# Antibody Fv variants against a Cenarchaeum helix-turn-helix protein

The target is a helix-turn-helix transcriptional regulator from unclassified Cenarchaeum.

Target sequence: MSRSISLLQLLKYDTTQKILVALADAESRALLLATIKDEKSAAELSEELHIPLSSVYKKLSTLVDLALMEVTRIDVEPRGRKKFKLYKSRIAKAEIRIEGSKPETILELAPN

Starting Fv, numbered sequentially along each chain: VH: QITLKESGPTLVKPTQTLTLTCTVSGFSVTDYIVHWIRQPPGKALEWLGLISFRGNKAYNAAFMSRLTITKDNSKNQVVLTMNNMDPVDTATYYCARGDPILDYFPYWGQGTLVTVSS VL: DIQMTQSPSSLSASVGDRVTITCKASQDIDDDLAWYQQKPGKAPKLLIYDATKRFTGVPDRFSGSGYGTDFTFTISSLQPEDIATYFCQQNDIFPFTFGQGTKLEIK

Structure prediction before any mutation:
């Protein structure tokens, strides 16, 4: 049931367009690739990928809204005053096909 | 199923160091946050601190100067060390597992009463 | 630190009664509040989380409401097995803090 619904959502023009826009962004692709195997915080991603932290938060928010990324757990900062989210890619692969009248985006789920 | 069990001394003299071990089963300390919480007789619960699945720590400032929480991932154990014990530290000590995304406690150990007296 | 003030400190009621316990936080904690039941000699048992949500297996007679600073816990129809101490906990800011408890007895 959920896989069939997900495929139908990928065929919807508006959802496909938003996913294509997100995947066109090099930093968003880097965030997805860096979190396929391991969950990471926004701060870890900012440091590893040399992306400003504010931009990382904005892009992660967009990727979560599109269900391409998920929050897996909440951890605590080393100094023990604040909590922070850990993120992981929901996808391992994306293909864009242009056949007939409109593009398709095919997503392969990341391993748990 | 999911269990936590506190073990260690039940009687400690003032100024001594308390060491308690929380042994867990049904989950891994590499996946969940474990908290230490105590309850003095007839009084409210007091949160002492936590150690996270990655080993990050948070301590209640009231106890921070004498409190250490560590873990051994291979033994699935979390250890509380509290220095310079005083009779006011007499309490039942609990370890508890947090929820992965929300910080509430669905799973508690049975607790162990630690009495601090001469 | 966030202080959690419960009211009343003790309460006596009859089987079938509606019981209401309140908890006030010293500052806004959104819905980051849990309610626990604790019987003598036992560890606390989680009943309500996020102010309003029942934990798995908790009977429908237990409910919670509130947001911000003022929170209410309700037992809609008191049962004999509900004799316990009830307390709230905030999980918004470290250190997590607990209410002093409300001891509930059956008349």
């Amino acid at each position: 049931m959920s896989r069939s619904i997900s495929l139908l959502q990928l065929l919807k023009y508006d959802t496909t367009q938003k996913i294509l826009v997100a995947l066109a962004d090099a930093e968003s692709r880097a965030l997805l690739l860096a979190t396929i195997k391991d969950e990471k915080s926004a701060a870890e991603l900012s440091e590893e990928l040399h992306i400003p932290l504010s931009s990382v938060y904005k892009k992660l928010s967009t990727l979560v809204d599109l269900a391409l990324m998920e929050v897996t757990r909440i951890d605590v900062e080393p100094r023990g005053r604040k909590k922070f989210k850990l993120y992981k890619s929901r996808i391992a692969k994306a293909e864009i096909r242009i056949e007939g009248s409109k593009p398709e985006t095919i997503l392969e789920l990341a391993p748990n | 199923q999911i269990t936590l069990k506190e073990s260690g001394p039940t009687l400690v003299k003032p100024t001594q160091t308390l060491t308690l071990t929380c042994t867990v089963s049904g989950f891994s300390v590499t996946d969940y946050i474990v908290h230490w919480i105590r309850q003095p007789p007839g009084k409210a619960l007091e949160w002492l601190g936590l150690i996270s699945f990655r080993g990050n720590k948070a301590y209640n400032a009231a106890f921070m100067s004498r409190l250490t929480i560590t873990k051994d991932n291979s033994k699935n154990q979390v250890v509380l060390t509290m220095n310079n014990m005083d009779p006011v530290d007499t309490a039942t000590y609990y370890c508890a597992r947090g929820d992965p995304i929300l910080d509430y406690f669905p799973y508690w150990g049975q607790g162990t009463l630690v009495t601090v007296s001469s | 630190d966030i202080q959690m003030t419960q009211s009343p400190s003790s309460l006596s009621a009859s089987v079938g009664d509606r019981v209401t316990i309140t908890c006030k936080a010293s500052q806004d904690i959104d819905d980051d509040l849990a309610w626990y039941q604790q019987k003598p000699g036992k560890a606390p048992k989680l009943l309500i989380y996020d102010a309003t949500k029942r934990f798995t297996g908790v009977p429908d007679r237990f409910s919670g409401s509130g947001y911000g600073t003022d929170f209410t816990f309700t037992i809609s129809s008191l049962q004999p097995e509900d004799i316990a101490t009830y307390f709230c906990q905030q999980n918004d800011i470290f250190p997590f803090t607990f209410g002093q408890g409300t001891k509930l007895e059956i008349k």

All structures and binding effects described here come from a prediction model, and none is measured in an experiment.

## The CDR-H3 and CDR-L3 loops

The first variant is H:P100W, in CDR-H3 (H: and L: mark the binder's heavy and light chains; target residues have no prefix). Its parent, the starting Fv, has no reliable placement on the target, so the original contacts are unknown. Predicted binding is weaker. The variant is not reliably placed either, which leaves the loss unexplained.

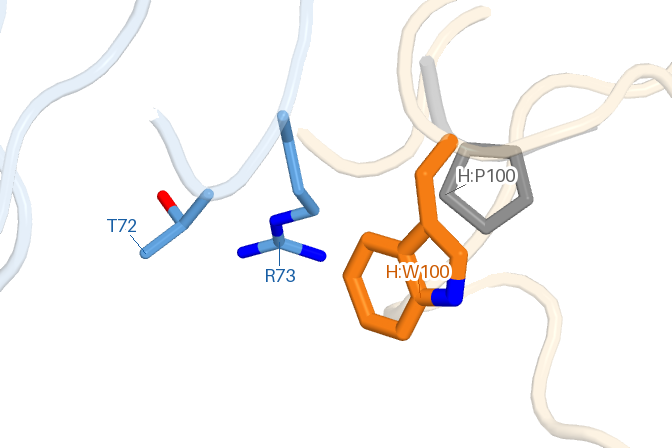
H:P100W near target Thr72 and Arg73, with the old side chain gray, the new one orange and target residues blue. Here and below, any dashes link polar atoms that lie close in one sampled model; a bond that most other predictions lack is treated as absent in the text.

H:P100D exchanges the same proline for a small acidic residue. This is expected to reduce affinity, and no dependable pose shows why. H:Pro100 stays.

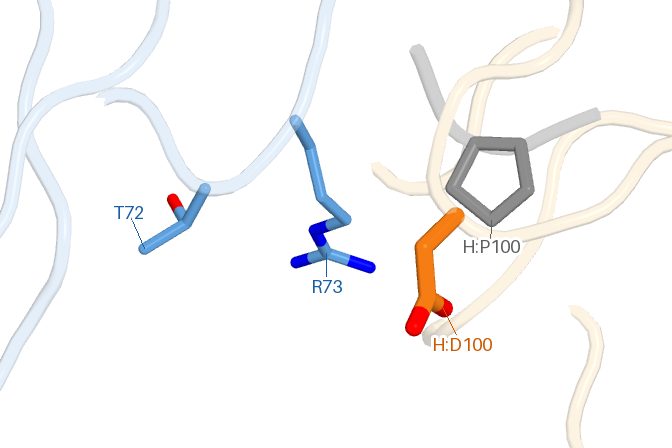
H:P100D with target Thr72 and Arg73.

In CDR-L3, L:F94Q trades an aromatic ring for a neutral amide. Predicted binding is about the same, so the parent is kept. The backbone of L:Gln94 hydrogen-bonds to Arg81, without evident benefit.

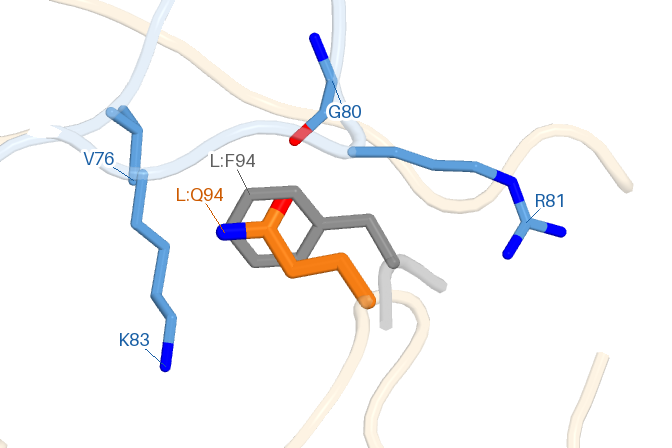
L:F94Q with target Val76, Gly80, Arg81 and Lys83.

## Along CDR-H2

H:F53E puts a carboxylate in place of a CDR-H2 phenylalanine whose contacts are undefined. The modelled interaction gets weaker and the replacement is dropped. The pose is too uncertain to suggest a cause.

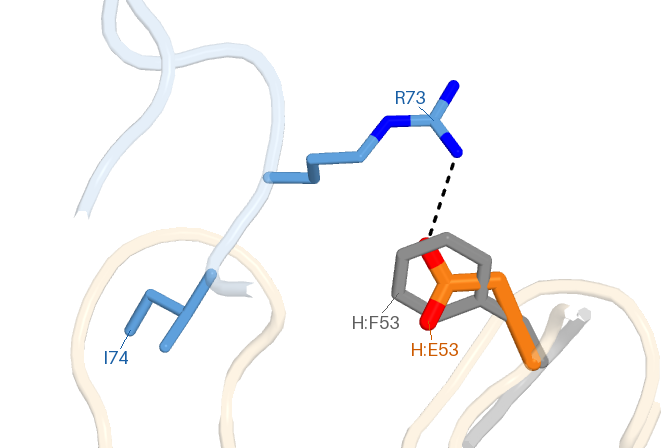
H:F53E with target Arg73 and Ile74, the old binder laid onto the new pose.

H:R54N/H:P100D removes a positive charge from CDR-H2 and adds a negative one to CDR-H3. By the model, this variant is less likely to bind, and it is set aside. It has no trustworthy pose, and since H:P100D alone is unfavorable in this parent, the effect of H:R54N is unclear.

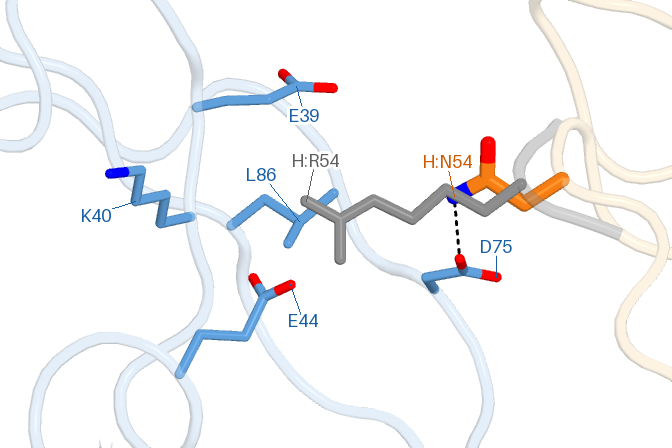
H:R54N with target Glu39, Lys40, Glu44, Asp75 and Leu86.

H:A58N replaces a methyl side chain, also without assignable contacts, with one bearing an amide. It is expected to enhance affinity and becomes the parent. The Fv now takes a defined position, with H:Asn58 hydrogen-bonding to the backbone of Glu77 and Gly80. The amide probably anchors this target loop through bonds that alanine's side chain cannot make.

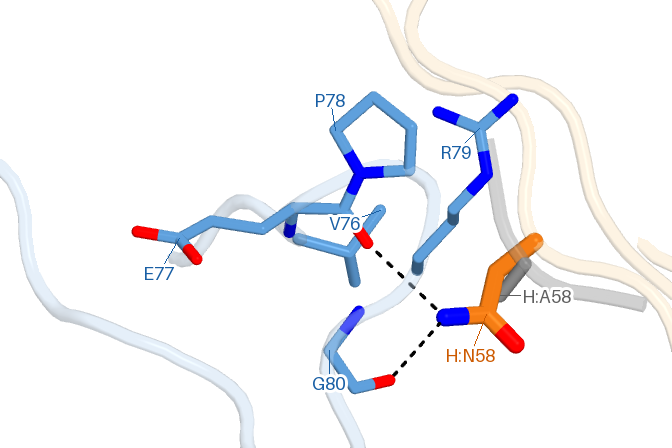
H:A58N with target Val76, Glu77, Pro78, Arg79 and Gly80.

H:R54Q removes an arginine that forms salt bridges with Glu44 and Asp75, hydrogen-bonds to the Glu39 backbone and rests against Leu86. The replacement is predicted to be tolerated, with no clear gain, and is not kept. H:Gln54 only grazes Asp75, but H:Ile33 and H:Asp103 now lie against Ile74, which may offset the lost contacts.

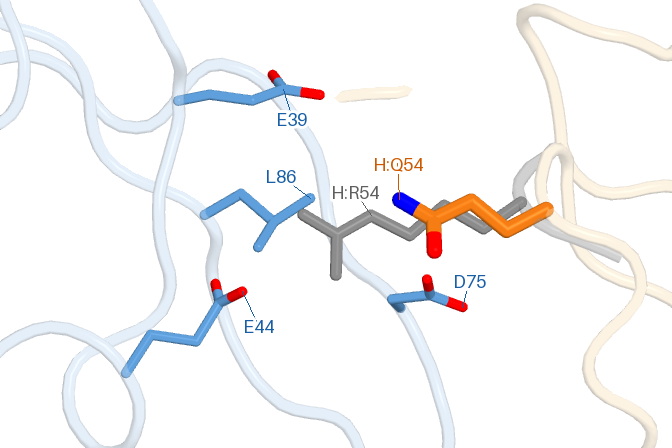
H:R54Q with target Glu39, Glu44, Asp75 and Leu86.

H:N58Y/H:I101T changes both the asparagine that holds the Glu77 and Gly80 backbone and a CDR-H3 isoleucine in light contact with Val71, Thr72 and Ile74. Predicted binding is far weaker, and the parent stands. The model can no longer place the Fv reliably. Lost amide hydrogen bonds, reduced hydrophobic surface at H:101, or both could be responsible.

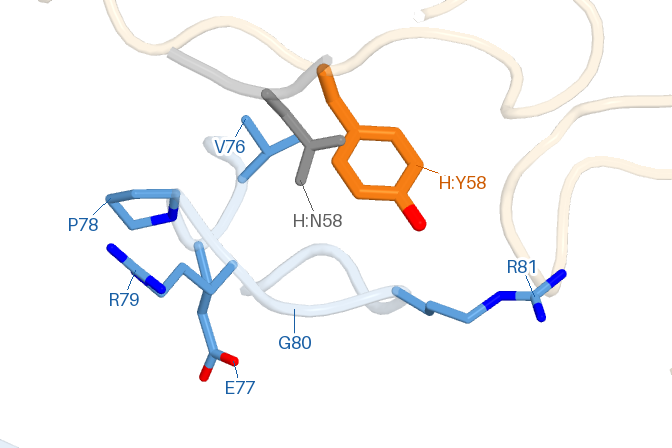
H:N58Y with the target stretch from Val76 to Arg81.

H:S52D replaces a serine that hydrogen-bonds to Asp75. It is predicted to be severely damaging and is discarded. No dependable pose remains, plausibly because a hydrogen-bond donor has become a negative charge facing another carboxylate.

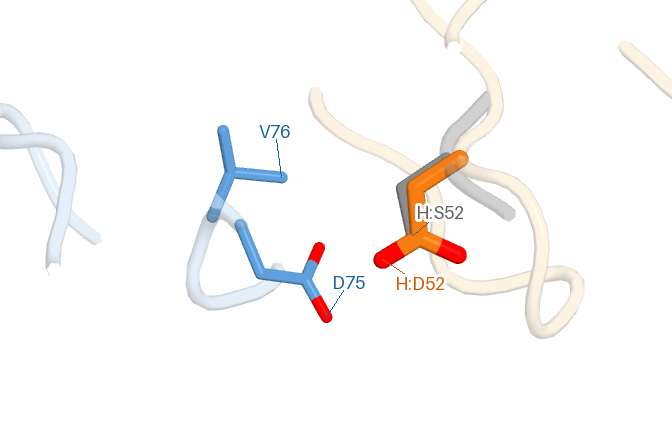
H:S52D with target Asp75 and Val76, the variant laid onto the earlier design's pose.

H:N58G/H:I101M deletes the side chain bonded to the Glu77 and Gly80 backbone, and puts methionine where isoleucine brushes Val71, Thr72 and Ile74. The modelled interaction weakens, so neither replacement is kept. The placement is again uncertain. Both pairs that remove H:Asn58 fare poorly, consistent with an anchoring role, though neither separates it from the change at H:101.

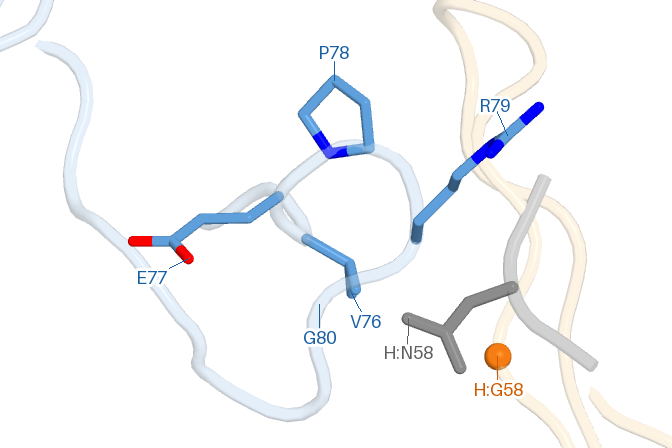
H:N58G with the target stretch from Val76 to Gly80.

## Around target Ile74 and Val76

H:P100D is now made in the parent carrying H:Asn58, where the proline shares a main-chain hydrogen bond with Ile74. Predicted affinity hardly changes, and proline is retained. H:Asp100 keeps the same bond, which presumably needs no particular side chain. The same replacement is unfavorable in the starting Fv, so tolerance may depend on an interface already anchored elsewhere.

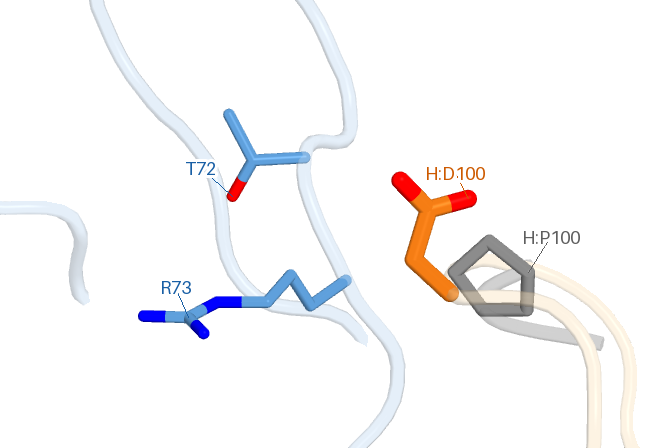
H:P100D beside target Thr72 and Arg73.

L:F94R replaces a phenylalanine that nestles against Val76, Arg81, Lys82 and Lys83 and pairs its backbone with that of Arg81. The variant is much less likely to bind, by the model, and is rejected. It has no settled position on the target. Neutral glutamine is tolerated here, albeit in the starting Fv, so repulsion from the basic loop may matter beyond the loss of the ring.

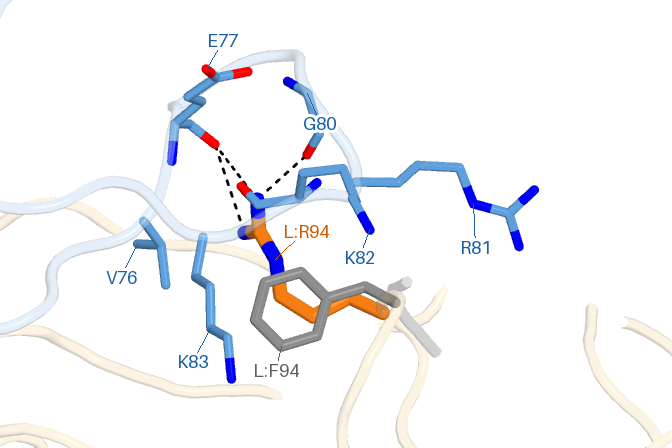
L:F94R with target Val76, Glu77, Gly80, Arg81, Lys82 and Lys83.

H:L50V shortens a CDR-H2 leucine that sits against Val76. Predicted binding is essentially unchanged, and leucine stays. Valine still meets Val76, suggesting that either aliphatic residue suffices. Elsewhere H:Asn56 gains contact with Pro78, H:Pro100 meets Arg73 and L:Asp1 forms a salt bridge with Arg81, all without net benefit.

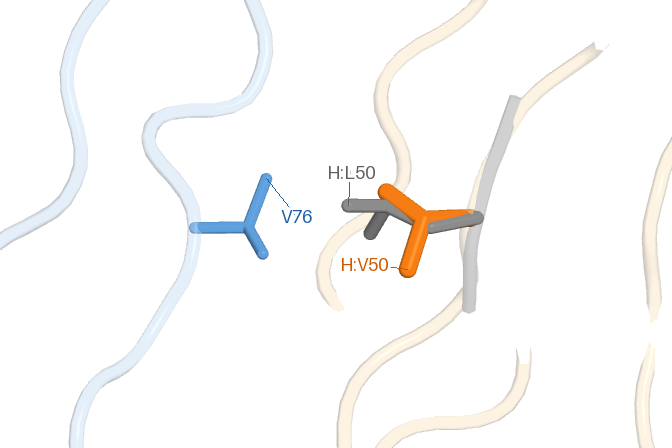
H:L50V with target Val76.

H:F53Q/H:L102S makes two hydrophobic positions polar. The phenylalanine lies across Arg73, Ile74, Asp75 and Leu86, while the CDR-H3 leucine just reaches Ile74. The pair is predicted to be advantageous and gives the new parent.

H:Gln53 stays against Arg73 and hydrogen-bonds to the Ile74 backbone, and H:Ser102 skims Lys83. H:Ile33 and H:Asp103 close onto Ile74, although H:Asp103 loses its salt bridge with Lys83. Glutamine may satisfy an exposed backbone group on the strand, and it can donate hydrogen bonds, unlike the charged glutamate tried earlier. The smaller serine may also let CDR-H3 settle, so neither replacement can be credited alone.

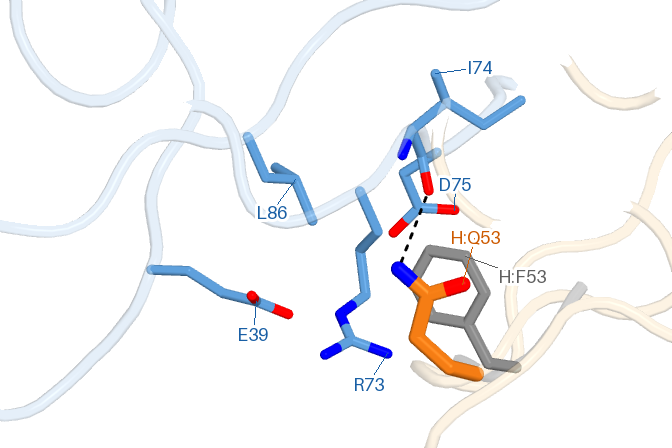
H:F53Q with target Glu39, Arg73, Ile74, Asp75 and Leu86.

## Positions at the edge of contact

L:F96Y adds a hydroxyl to a CDR-L3 phenylalanine with no consistent target contact. The modelled interaction gets stronger, and this variant becomes the parent. L:Tyr96 makes only glancing contact with Lys83. A hydroxyl may suit that polar neighborhood, but so faint a contact does not fully explain the gain.

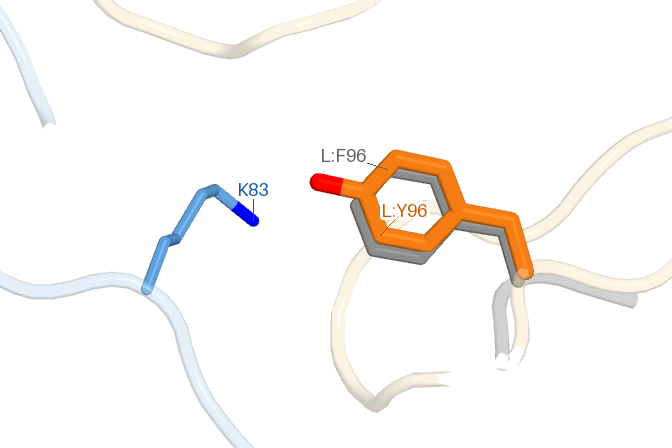
L:F96Y with target Lys83.

H:I101N puts an amide in place of the isoleucine that now lightly touches Val71, Thr72, Arg73 and Ile74. It is expected to reduce affinity sharply and is not carried forward. H:Asn101 leans on Arg73, but H:Asp103 loses its packing with Ile74, as does framework H:Met64 with Arg79. The branched hydrophobic side chain may support the shape of CDR-H3, and with it the seating of the Fv.

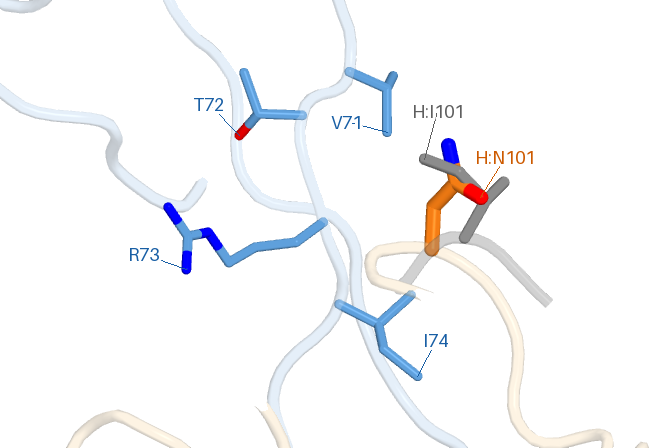
H:I101N with target Val71, Thr72, Arg73 and Ile74.

H:K57R/L:Y96T alters a CDR-H2 lysine in marginal contact with Val76, Glu77 and Pro78, along with the tyrosine that grazes Lys83. Predicted binding is weaker, leaving the parent in place. H:Arg57 brushes only Glu77 and Pro78, and L:Thr96 has no persistent contact. Losing the ring is the larger chemical change and a plausible cause, but the pair does not isolate it.

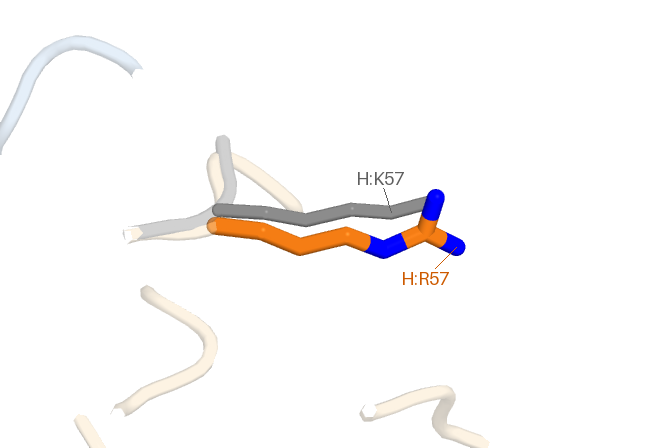
H:K57R, with no target residue close enough to be drawn.

## The interface as a whole

The best design carries H:F53Q/H:A58N/H:L102S/L:F96Y. Its predicted binding is far stronger than that of the starting Fv, and its interface is modelled with moderate confidence.

Final sequence: VH: QITLKESGPTLVKPTQTLTLTCTVSGFSVTDYIVHWIRQPPGKALEWLGLISQRGNKNYNAAFMSRLTITKDNSKNQVVLTMNNMDPVDTATYYCARGDPISDYFPYWGQGTLVTVSS VL: DIQMTQSPSSLSASVGDRVTITCKASQDIDDDLAWYQQKPGKAPKLLIYDATKRFTGVPDRFSGSGYGTDFTFTISSLQPEDIATYFCQQNDIFPYTFGQGTKLEIK

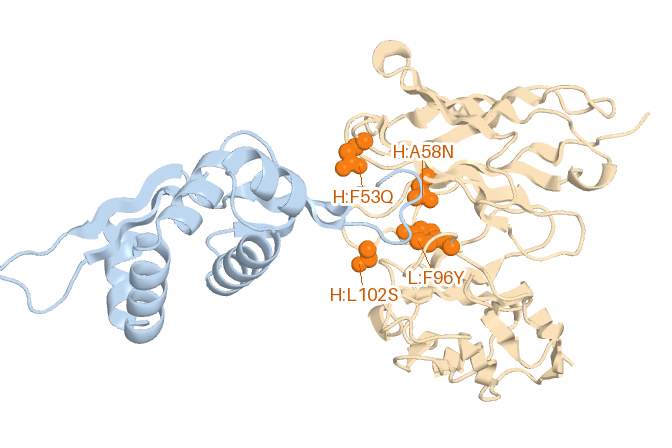
The whole final complex, with the target pale blue, the binder pale orange and side chains that differ from the start as orange spheres.

The predictions favor a binder that follows the target from Arg73 to Lys83 and hydrogen-bonds to its backbone. Neutral amides suit this job: H:Asn58 at Glu77 and Gly80 has the clearest support, while H:Gln53 at Ile74 is supported only together with H:Ser102. H:Pro100 and L:Phe94 add main-chain pairing. Asp75 takes hydrogen bonds from the uncharged H:Ser52 and H:Asn56, whereas the salt bridges of H:Arg54 appear dispensable.

The model also favors hydrophobic cover for Ile74 and Val76, supplied by H:Ile33, leucine or valine at H:50, and L:Phe94. It prefers isoleucine at H:101 and tyrosine at L:96, although both make little direct contact. The changes it disfavors are a negative charge at H:52 facing Asp75, a positive charge at L:94 facing the basic loop, a polar amide at H:101 and, probably, any loss of the amide at H:58.